User: What is the target, and where does the binder sit on it?

Model: It is the large ribosomal subunit protein uL10 from Fibrobacterota, possibly just one domain of it. The modelled site is a largely nonpolar, mostly helical surface, bordered by loops, strands and charged side chains.

User: The starting point is a 69-residue minibinder.

Target sequence: MKAVVKKQQKVDSIVKEFEGAASIFLLNYEKIPVELDNKLRMNLKSKGIKYLAVKNTLLKKVLEKMGVVGLDDALKGATSVMVGPADDPISPAREIENFHKENPDFLVAKSLYLDGAVRPGSDVVELSKIPDRQGMLAQLVAIILGPGSTIAGQLKSLTEKLEKEQAGASA

Starting binder: SDEEIEALIREAQEVMRVRIKAAREAIREGVPEEARKALEKLLKEYRRLDLIIAVLRYELRRDRERRNN

Structure prediction before any mutation:
């Protein structure tokens, strides 16, 4: 009974700490050496990135209270959570990839949550490469109007032509 | 403006949706190896663009909430 109250109080405290989260990353922290973990935590703190390792049952309650759905499958084994600040949803992905450059076997991303959607942990790599807002907008314009759309359109047209030739031959 | 960016997102998403469908159908039905590799690279690039859209949509929502508060 009193353990339930303490657990709820801890859940509420973590939810308040994660208030304003732009992004949520679930990571496997198994077997990370203590000294490396300390260095990681100091680096993340200096950049305003929240990082916490708690029991999966507690983390599940935190995510439920935050209204985050779809991450339950990632709550297996030693799971830690990294939270992107409101001003920089990408910063956790950059720091995860920087960490992997020297420590590729540790801190493997299992899943992430961004803009109301669950995404595979493998998206961390591409997320870490996303440019500033002006660059992001330029890439959207480029897909609508640019050469990449021309190449894709040409391949699509070739595929459709081949399908019509196969359908005609069958007739 | 926010409305212009939202319109850009919607247009980009529609372009990607049509092309992703066509690319996946072509790969499933079989194309020359060089074409298959190009289509798979395109699908990977569109996955990145989907992440960009997610970030932009978050930023638009955040900025709107800040103006209303």
């Amino acid at each position: 009974m009193k353990a339930v109250v303490k657990k709820q109080q801890k859940v509420d405290s973590i939810v308040k700490e994660f208030e304003g989260a732009a992004s949520i990353f679930l990571l496997n922290y198994e077997k990370i050496p203590v000294e490396l973990d300390n260095k990681l935590r100091m680096n993340l703190k200096s950049k305003g990135i929240k990082y916490l390792a708690v029991k999966n049952t507690l983390l599940k309650k935190v995510l439920e209270k935050m209204g985050v759905v779809g991450l339950d499958d990632a709550l297996k084994g030693a799971t830690s959570v990294m939270v992107g600040p409101a001003d920089d949803p990408i910063s956790p992905a950059r720091e995860i990839e920087n960490f992997h450059k020297e420590n590729p076997d540790f801190l493997v991303a299992k899943s992430l949550y961004l803009d109301g959607a669950v995404r595979p942990g493998s998206d961390v790599v591409e997320l870490s490469k996303i440019p500033d807002r002006q660059g992001m907008l330029a890439q959207l314009v480029a897909i609508i109007l640019g050469p990449g759309s021309t190449i894709a359109g040409q391949l699509k047209s070739l595929t459709e032509k081949l399908e019509k030739e196969q359908a005609g031959a069958s007739a | 403006s926010d409305e212009e960016i939202e319109a850009l997102i919607r247009e980009a998403q529609e372009v990607m949706r049509v092309r992703i469908k066509a690319a996946r159908e072509a790969i499933r039905e079989g194309v020359p190896e060089e074409a298959r590799k190009a289509l798979e690279k395109l699908l990977k690039e569109y996955r990145r663009l989907d992440l960009i859209i997610a970030v932009l949509r978050y930023e638009l929502r955040r900025d709107r909430e800040r103006r209303n508060n």

How should I read the results?

Model: All structures and binding effects here are computed predictions, with no experimental measurement behind them. Two binder helices meet the target, with helix 2 covering most of the site. Each mutant is compared with the baseline, the best design so far.

User: What does L8I do in the binder's helix 1?

Model: Computed binding goes up. L8 lies against target L140, V141 and I144, while isoleucine keeps L140 and V141 and trades I144 for L137. Its branching may suit this nonpolar patch better, even though helix 2 gives up some contacts, including a hydrogen bond to target S122. This mutant becomes the baseline.

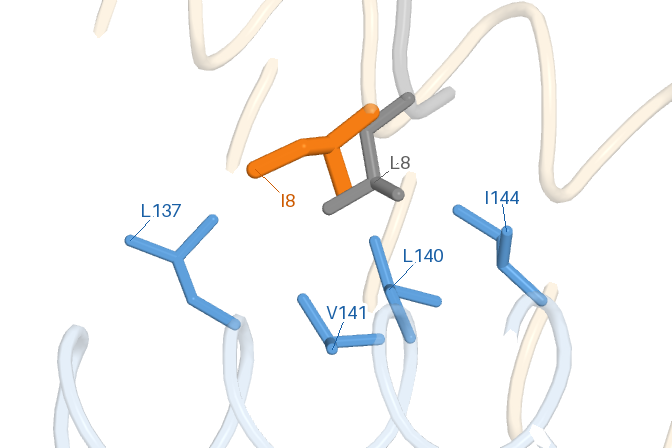
L8I beside target L137, L140, V141 and I144, with the old side chain gray, the new one orange and target residues blue. The close-ups each come from a single predicted structure, whose polar contacts are dashed; the description keeps to bonds found in a majority of the models.

User: What about E40L, R48Y and I52V together in helix 2?

Model: They raise computed binding, and all three carry forward into the baseline. Position 40 has no lasting target contact either way. Y48 keeps the arginine's contact with target E126 and hydrogen bond to Q139, and adds packing against I130 and Q139. The smaller V52 lets go of Q139 but still meets target I130, M136 and L140. The ring's broad face plausibly helps, but no replacement can be credited alone.

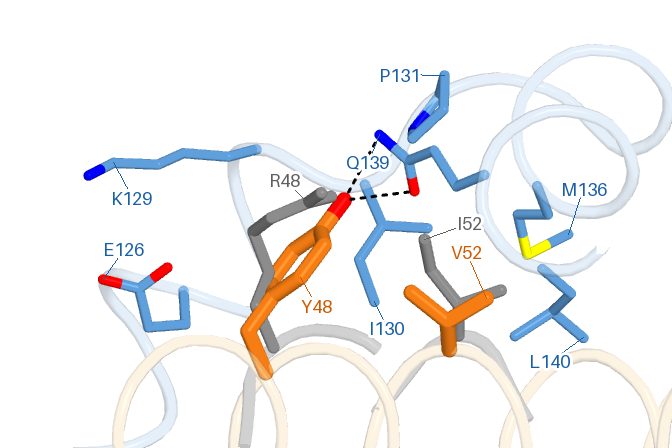
I52V and R48Y with target E126, I130, M136, Q139 and L140.

User: How do Y46N, A54K and V55T fare in the same helix?

Model: Computed binding goes down, so the baseline stays. Neither residue at 46 holds a target contact. K54 lies against target D115 instead of L114, and T55 keeps M136 but loses I90. Binder I8, V52 and I53 also shed nonpolar contacts. Polar groups may fit this greasy area poorly, though the effects cannot be separated.

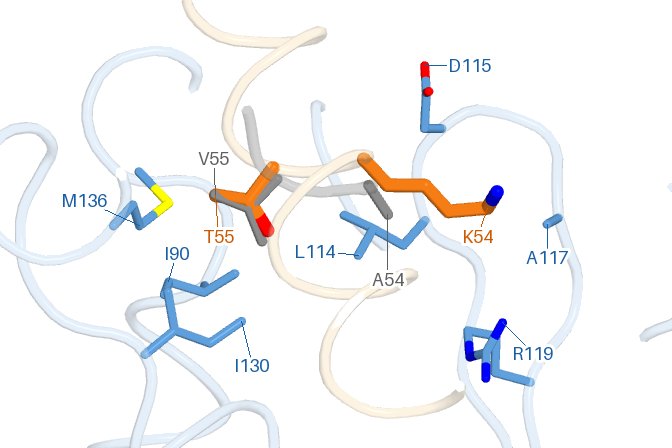
V55T and A54K near target I90, L114, D115 and M136.

User: And E59M, further along helix 2?

Model: That lowers computed binding. Binder E59 forms a salt bridge with target R133, which methionine exchanges for packing on M136. Binder R62 also stops packing against target A86. The charge pair seems worth more than the new nonpolar contact.

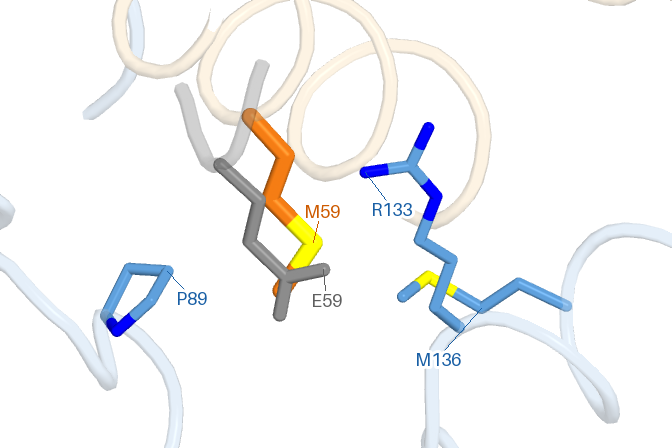
E59M with target P89, R133 and M136.

User: What happens with V52P?

Model: Computed binding drops sharply. Proline still touches target I130 and M136 but misses L140, and binder Y48 loses both I130 and Q139, hydrogen bond included. Proline lacks the backbone NH that a helix needs, so it probably distorts this central stretch.

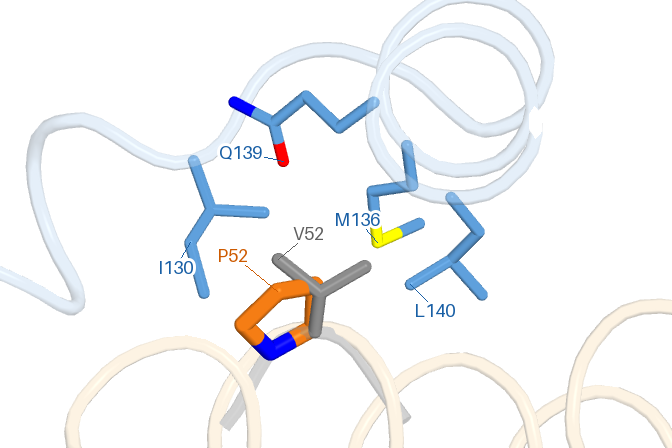
V52P among target I130, M136, Q139 and L140.

User: Suppose the binder takes V31I, L42R and Y48L.

Model: The result is a fall in computed binding. Loop position 31 makes no steady contact before or after. In helix 2, L42 rests on target I151, which arginine only grazes. L48 keeps target E126 but loses I130 and Q139, having neither tyrosine's reach nor its hydroxyl. That is a plausible cause, though it is not isolated.

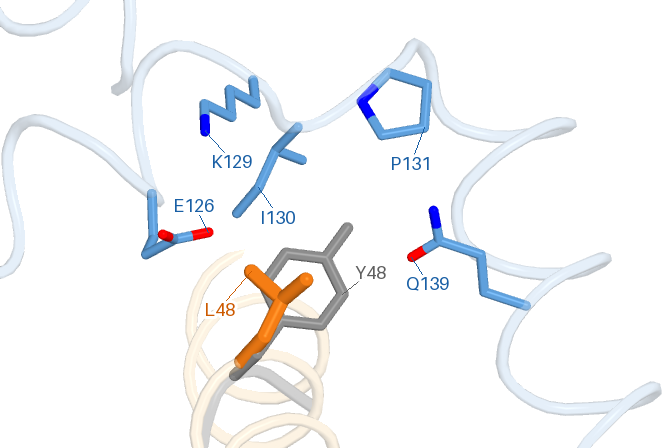
Y48L near target E126, I130 and Q139.

User: How about E11M in helix 1, with R57K and E59M?

Model: Computed binding goes down. Position 11 stays against target I144, and position 57 only brushes D115 with either side chain. M59 packs on target R133 and M136 without the salt bridge, while binder Y58 and R62 lose packing on A86. The decline matches that of E59M alone in direction, suggesting that touching R133 cannot replace pairing with its charge.

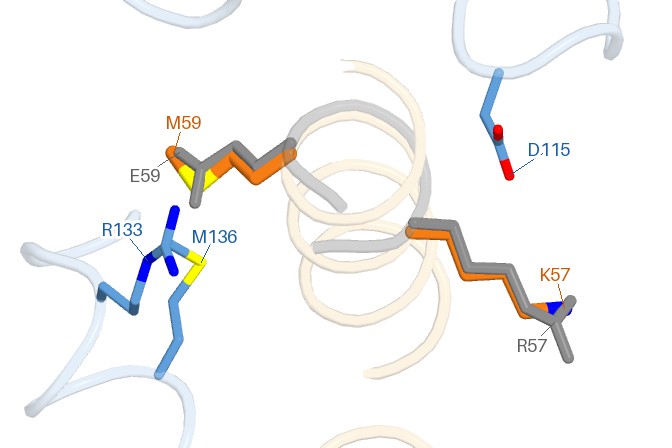
E59M and R57K with target D115, R133 and M136.

User: What does D50G do in helix 2?

Model: Computed binding holds about level, and the baseline is kept. Binder D50 has a salt bridge with target R119, which glycine hardly touches. This pair appears dispensable, perhaps because water competes well for the charges here.

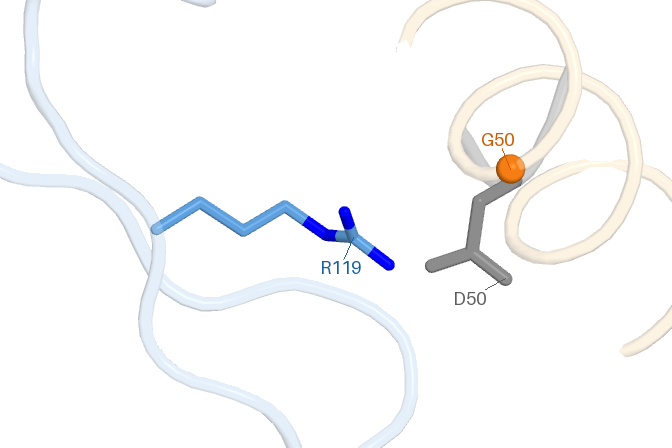
D50G beside target R119.

User: And I5F, near the start of helix 1?

Model: It brings computed binding down. Both side chains sit against target L137, and binder L56 even gains a contact with L140. The contacts do not explain the decline, though the bulky ring may fit awkwardly.

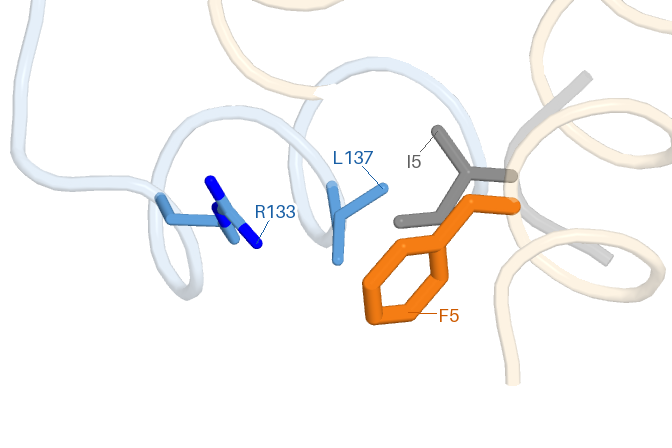
I5F with target R133 and L137.

User: What about I5V at the same spot?

Model: There is little change in computed binding, so it is not adopted. Valine still reaches target L137. A small branched side chain seems sufficient here, which fits the idea that phenylalanine is too bulky.

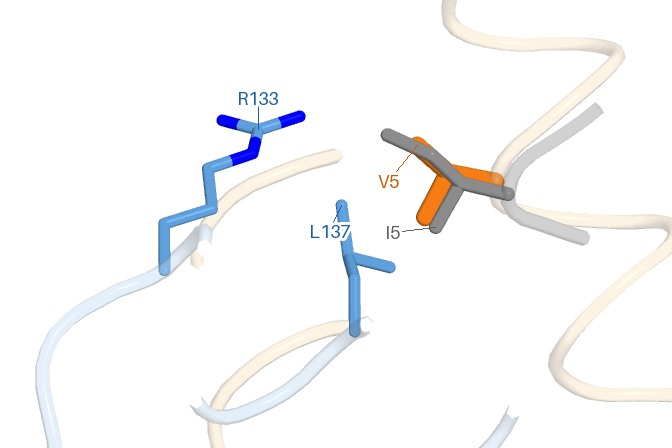
I5V with target R133 and L137.

User: What does E11M do by itself?

Model: Computed binding is essentially unchanged. Methionine lies against target I144 as glutamate does, and binder R19 picks up I151. Position 11 apparently does not need its charge, which also points away from E11M as the cause of the earlier combined loss.

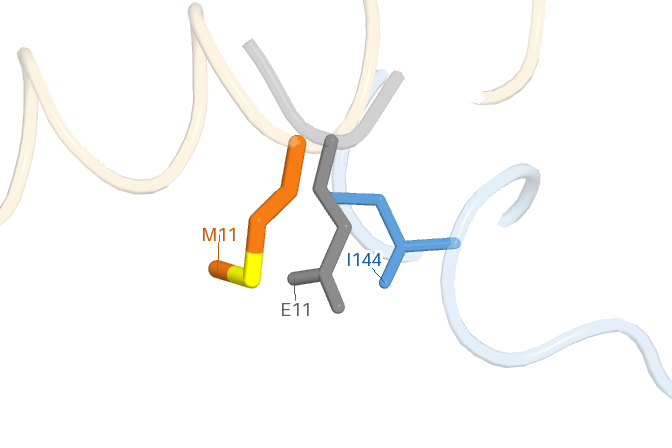
E11M next to target I144.

User: How does R62K fare, late in helix 2?

Model: Computed binding declines. Binder R62 packs against target A86 and hydrogen-bonds to its backbone, despite the like charge of R133 nearby. Lysine keeps the charge but scarcely reaches A86, so arginine's length and hydrogen-bonding tip are probably what count.

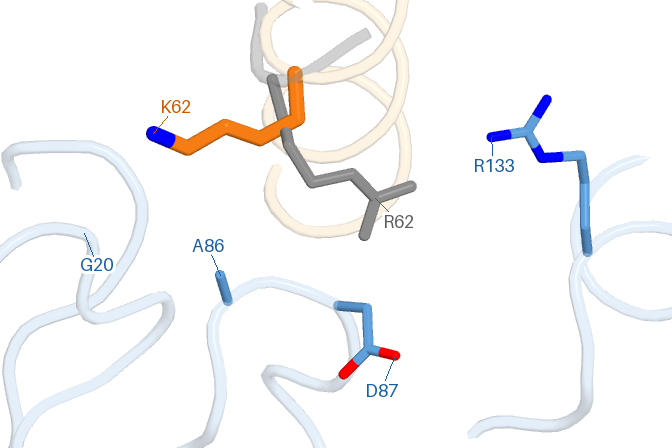
R62K near target A86, D87 and R133.

User: And A54L?

Model: It leaves computed binding about where it was. Leucine keeps alanine's contact with target L114 and adds A117, while binder Y58 gains L114 and D115. There seems to be room for a larger nonpolar group, but the extra contacts bring no clear benefit, and the baseline stands.

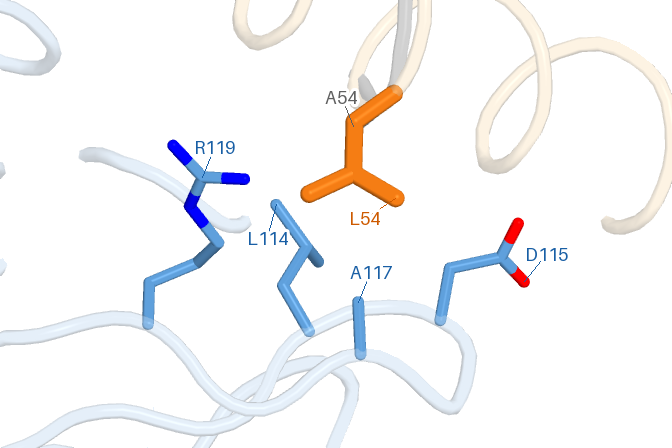
A54L with target L114, D115, A117 and R119.

User: What about A12I in helix 1?

Model: Computed binding goes down steeply. Isoleucine touches target L140 and I144, as alanine does, but binder I8 loses L140 and V141, and binder E11 loses I144. Alanine probably lets the helix lie close, whereas a larger side chain wedges its neighbours away.

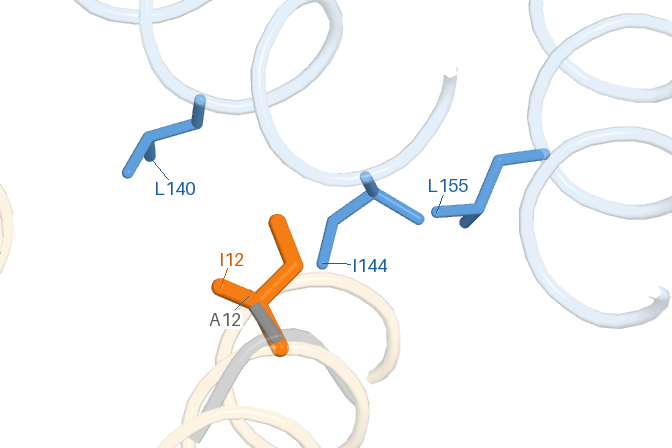
A12I with target L140, I144 and L155, the old binder laid onto the new pose.

User: What if I5V, E59M and R61K are combined?

Model: Together they reduce computed binding. V5 keeps target L137, and K61 in helix 2 preserves the salt bridge with target D115. M59 again swaps the R133 salt bridge for M136. Since I5V alone is neutral and E59M alone is unfavourable, E59M is the likeliest cause, although R61K is not tested separately.

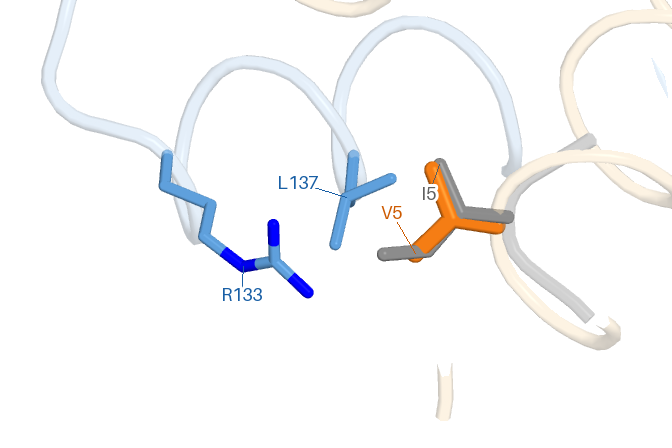
I5V beside target R133 and L137.

User: How do L42M, A54G and R62H turn out?

Model: Computed binding is lower. M42 no longer holds target I151, G54 loses L114, and H62 touches A86 without the backbone hydrogen bond. Binder R66 also loses its salt bridge with target D87. The change at 62 echoes R62K, and glycine may loosen the helix, but the blame cannot be divided.

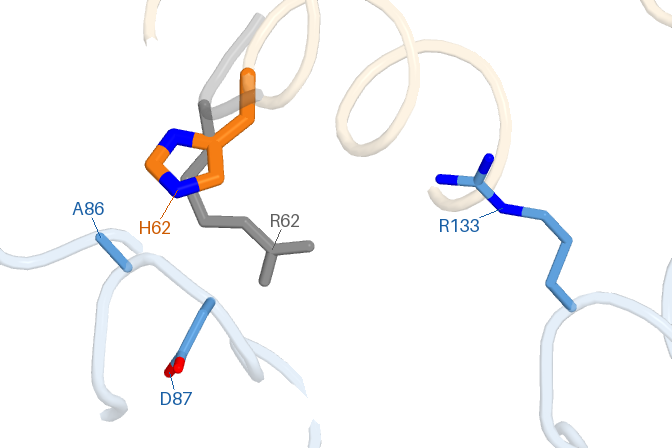
R62H near target A86, D87 and R133.

User: And I5V with L42A and R57K?

Model: Computed binding barely moves, so the baseline remains. V5 stays on target L137, and K57 skims D115 as arginine does. A42 gives up target I151 and only brushes T150, while binder Y46 gains I143 and L56 gains L140. Packing at 42 therefore looks optional, unless those gains offset its loss.

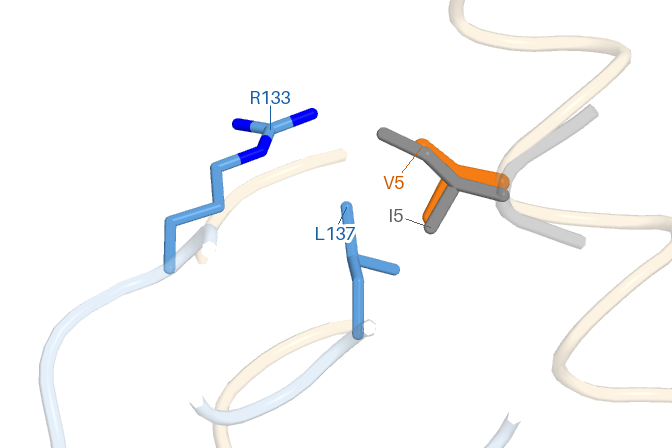
I5V shown with target R133 and L137.

User: Which design is best overall?

Model: The one carrying L8I, E40L, R48Y and I52V. Its computed binding is above the starting design's, and its interface is predicted with confidence.

Final binder: SDEEIEAIIREAQEVMRVRIKAAREAIREGVPEEARKALLKLLKEYRYLDLVIAVLRYELRRDRERRNN

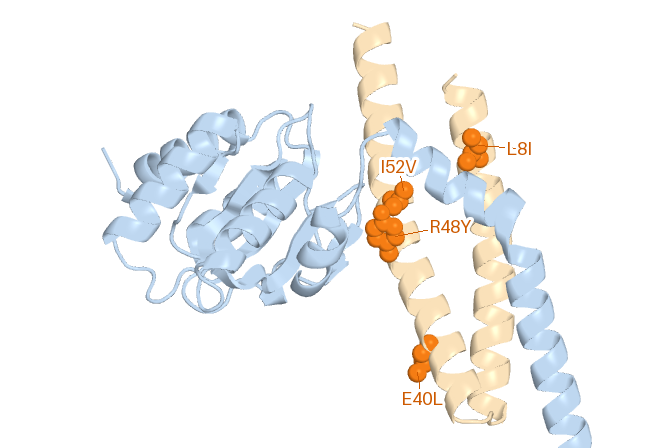
The whole final complex, with the target pale blue, the binder pale orange and side chains that differ from the start as orange spheres.

User: What does this target want from a binder?

Model: The predictions favor a close nonpolar fit along target M136, L137, L140, V141 and I144. On binder helix 1, that means isoleucine or valine at 5, isoleucine at 8 and a small alanine at 12. On helix 2, the favored design has valines at 52 and 55 among nonpolar neighbours, and a tyrosine at 48 spanning target E126, I130 and Q139, although support for these comes largely from combined replacements.

At the edge, the predictions favor glutamate at binder 59 to pair with target R133, and arginine at 62 to reach the backbone of target A86. Binder positions 11 and 50 look more forgiving, and 54 accepts alanine or leucine. The changes to avoid are proline at 52, bulk at 12, an aromatic ring at 5, loss of the charge at 59, a shorter side chain at 62 and, less certainly, polar groups at 54 and 55.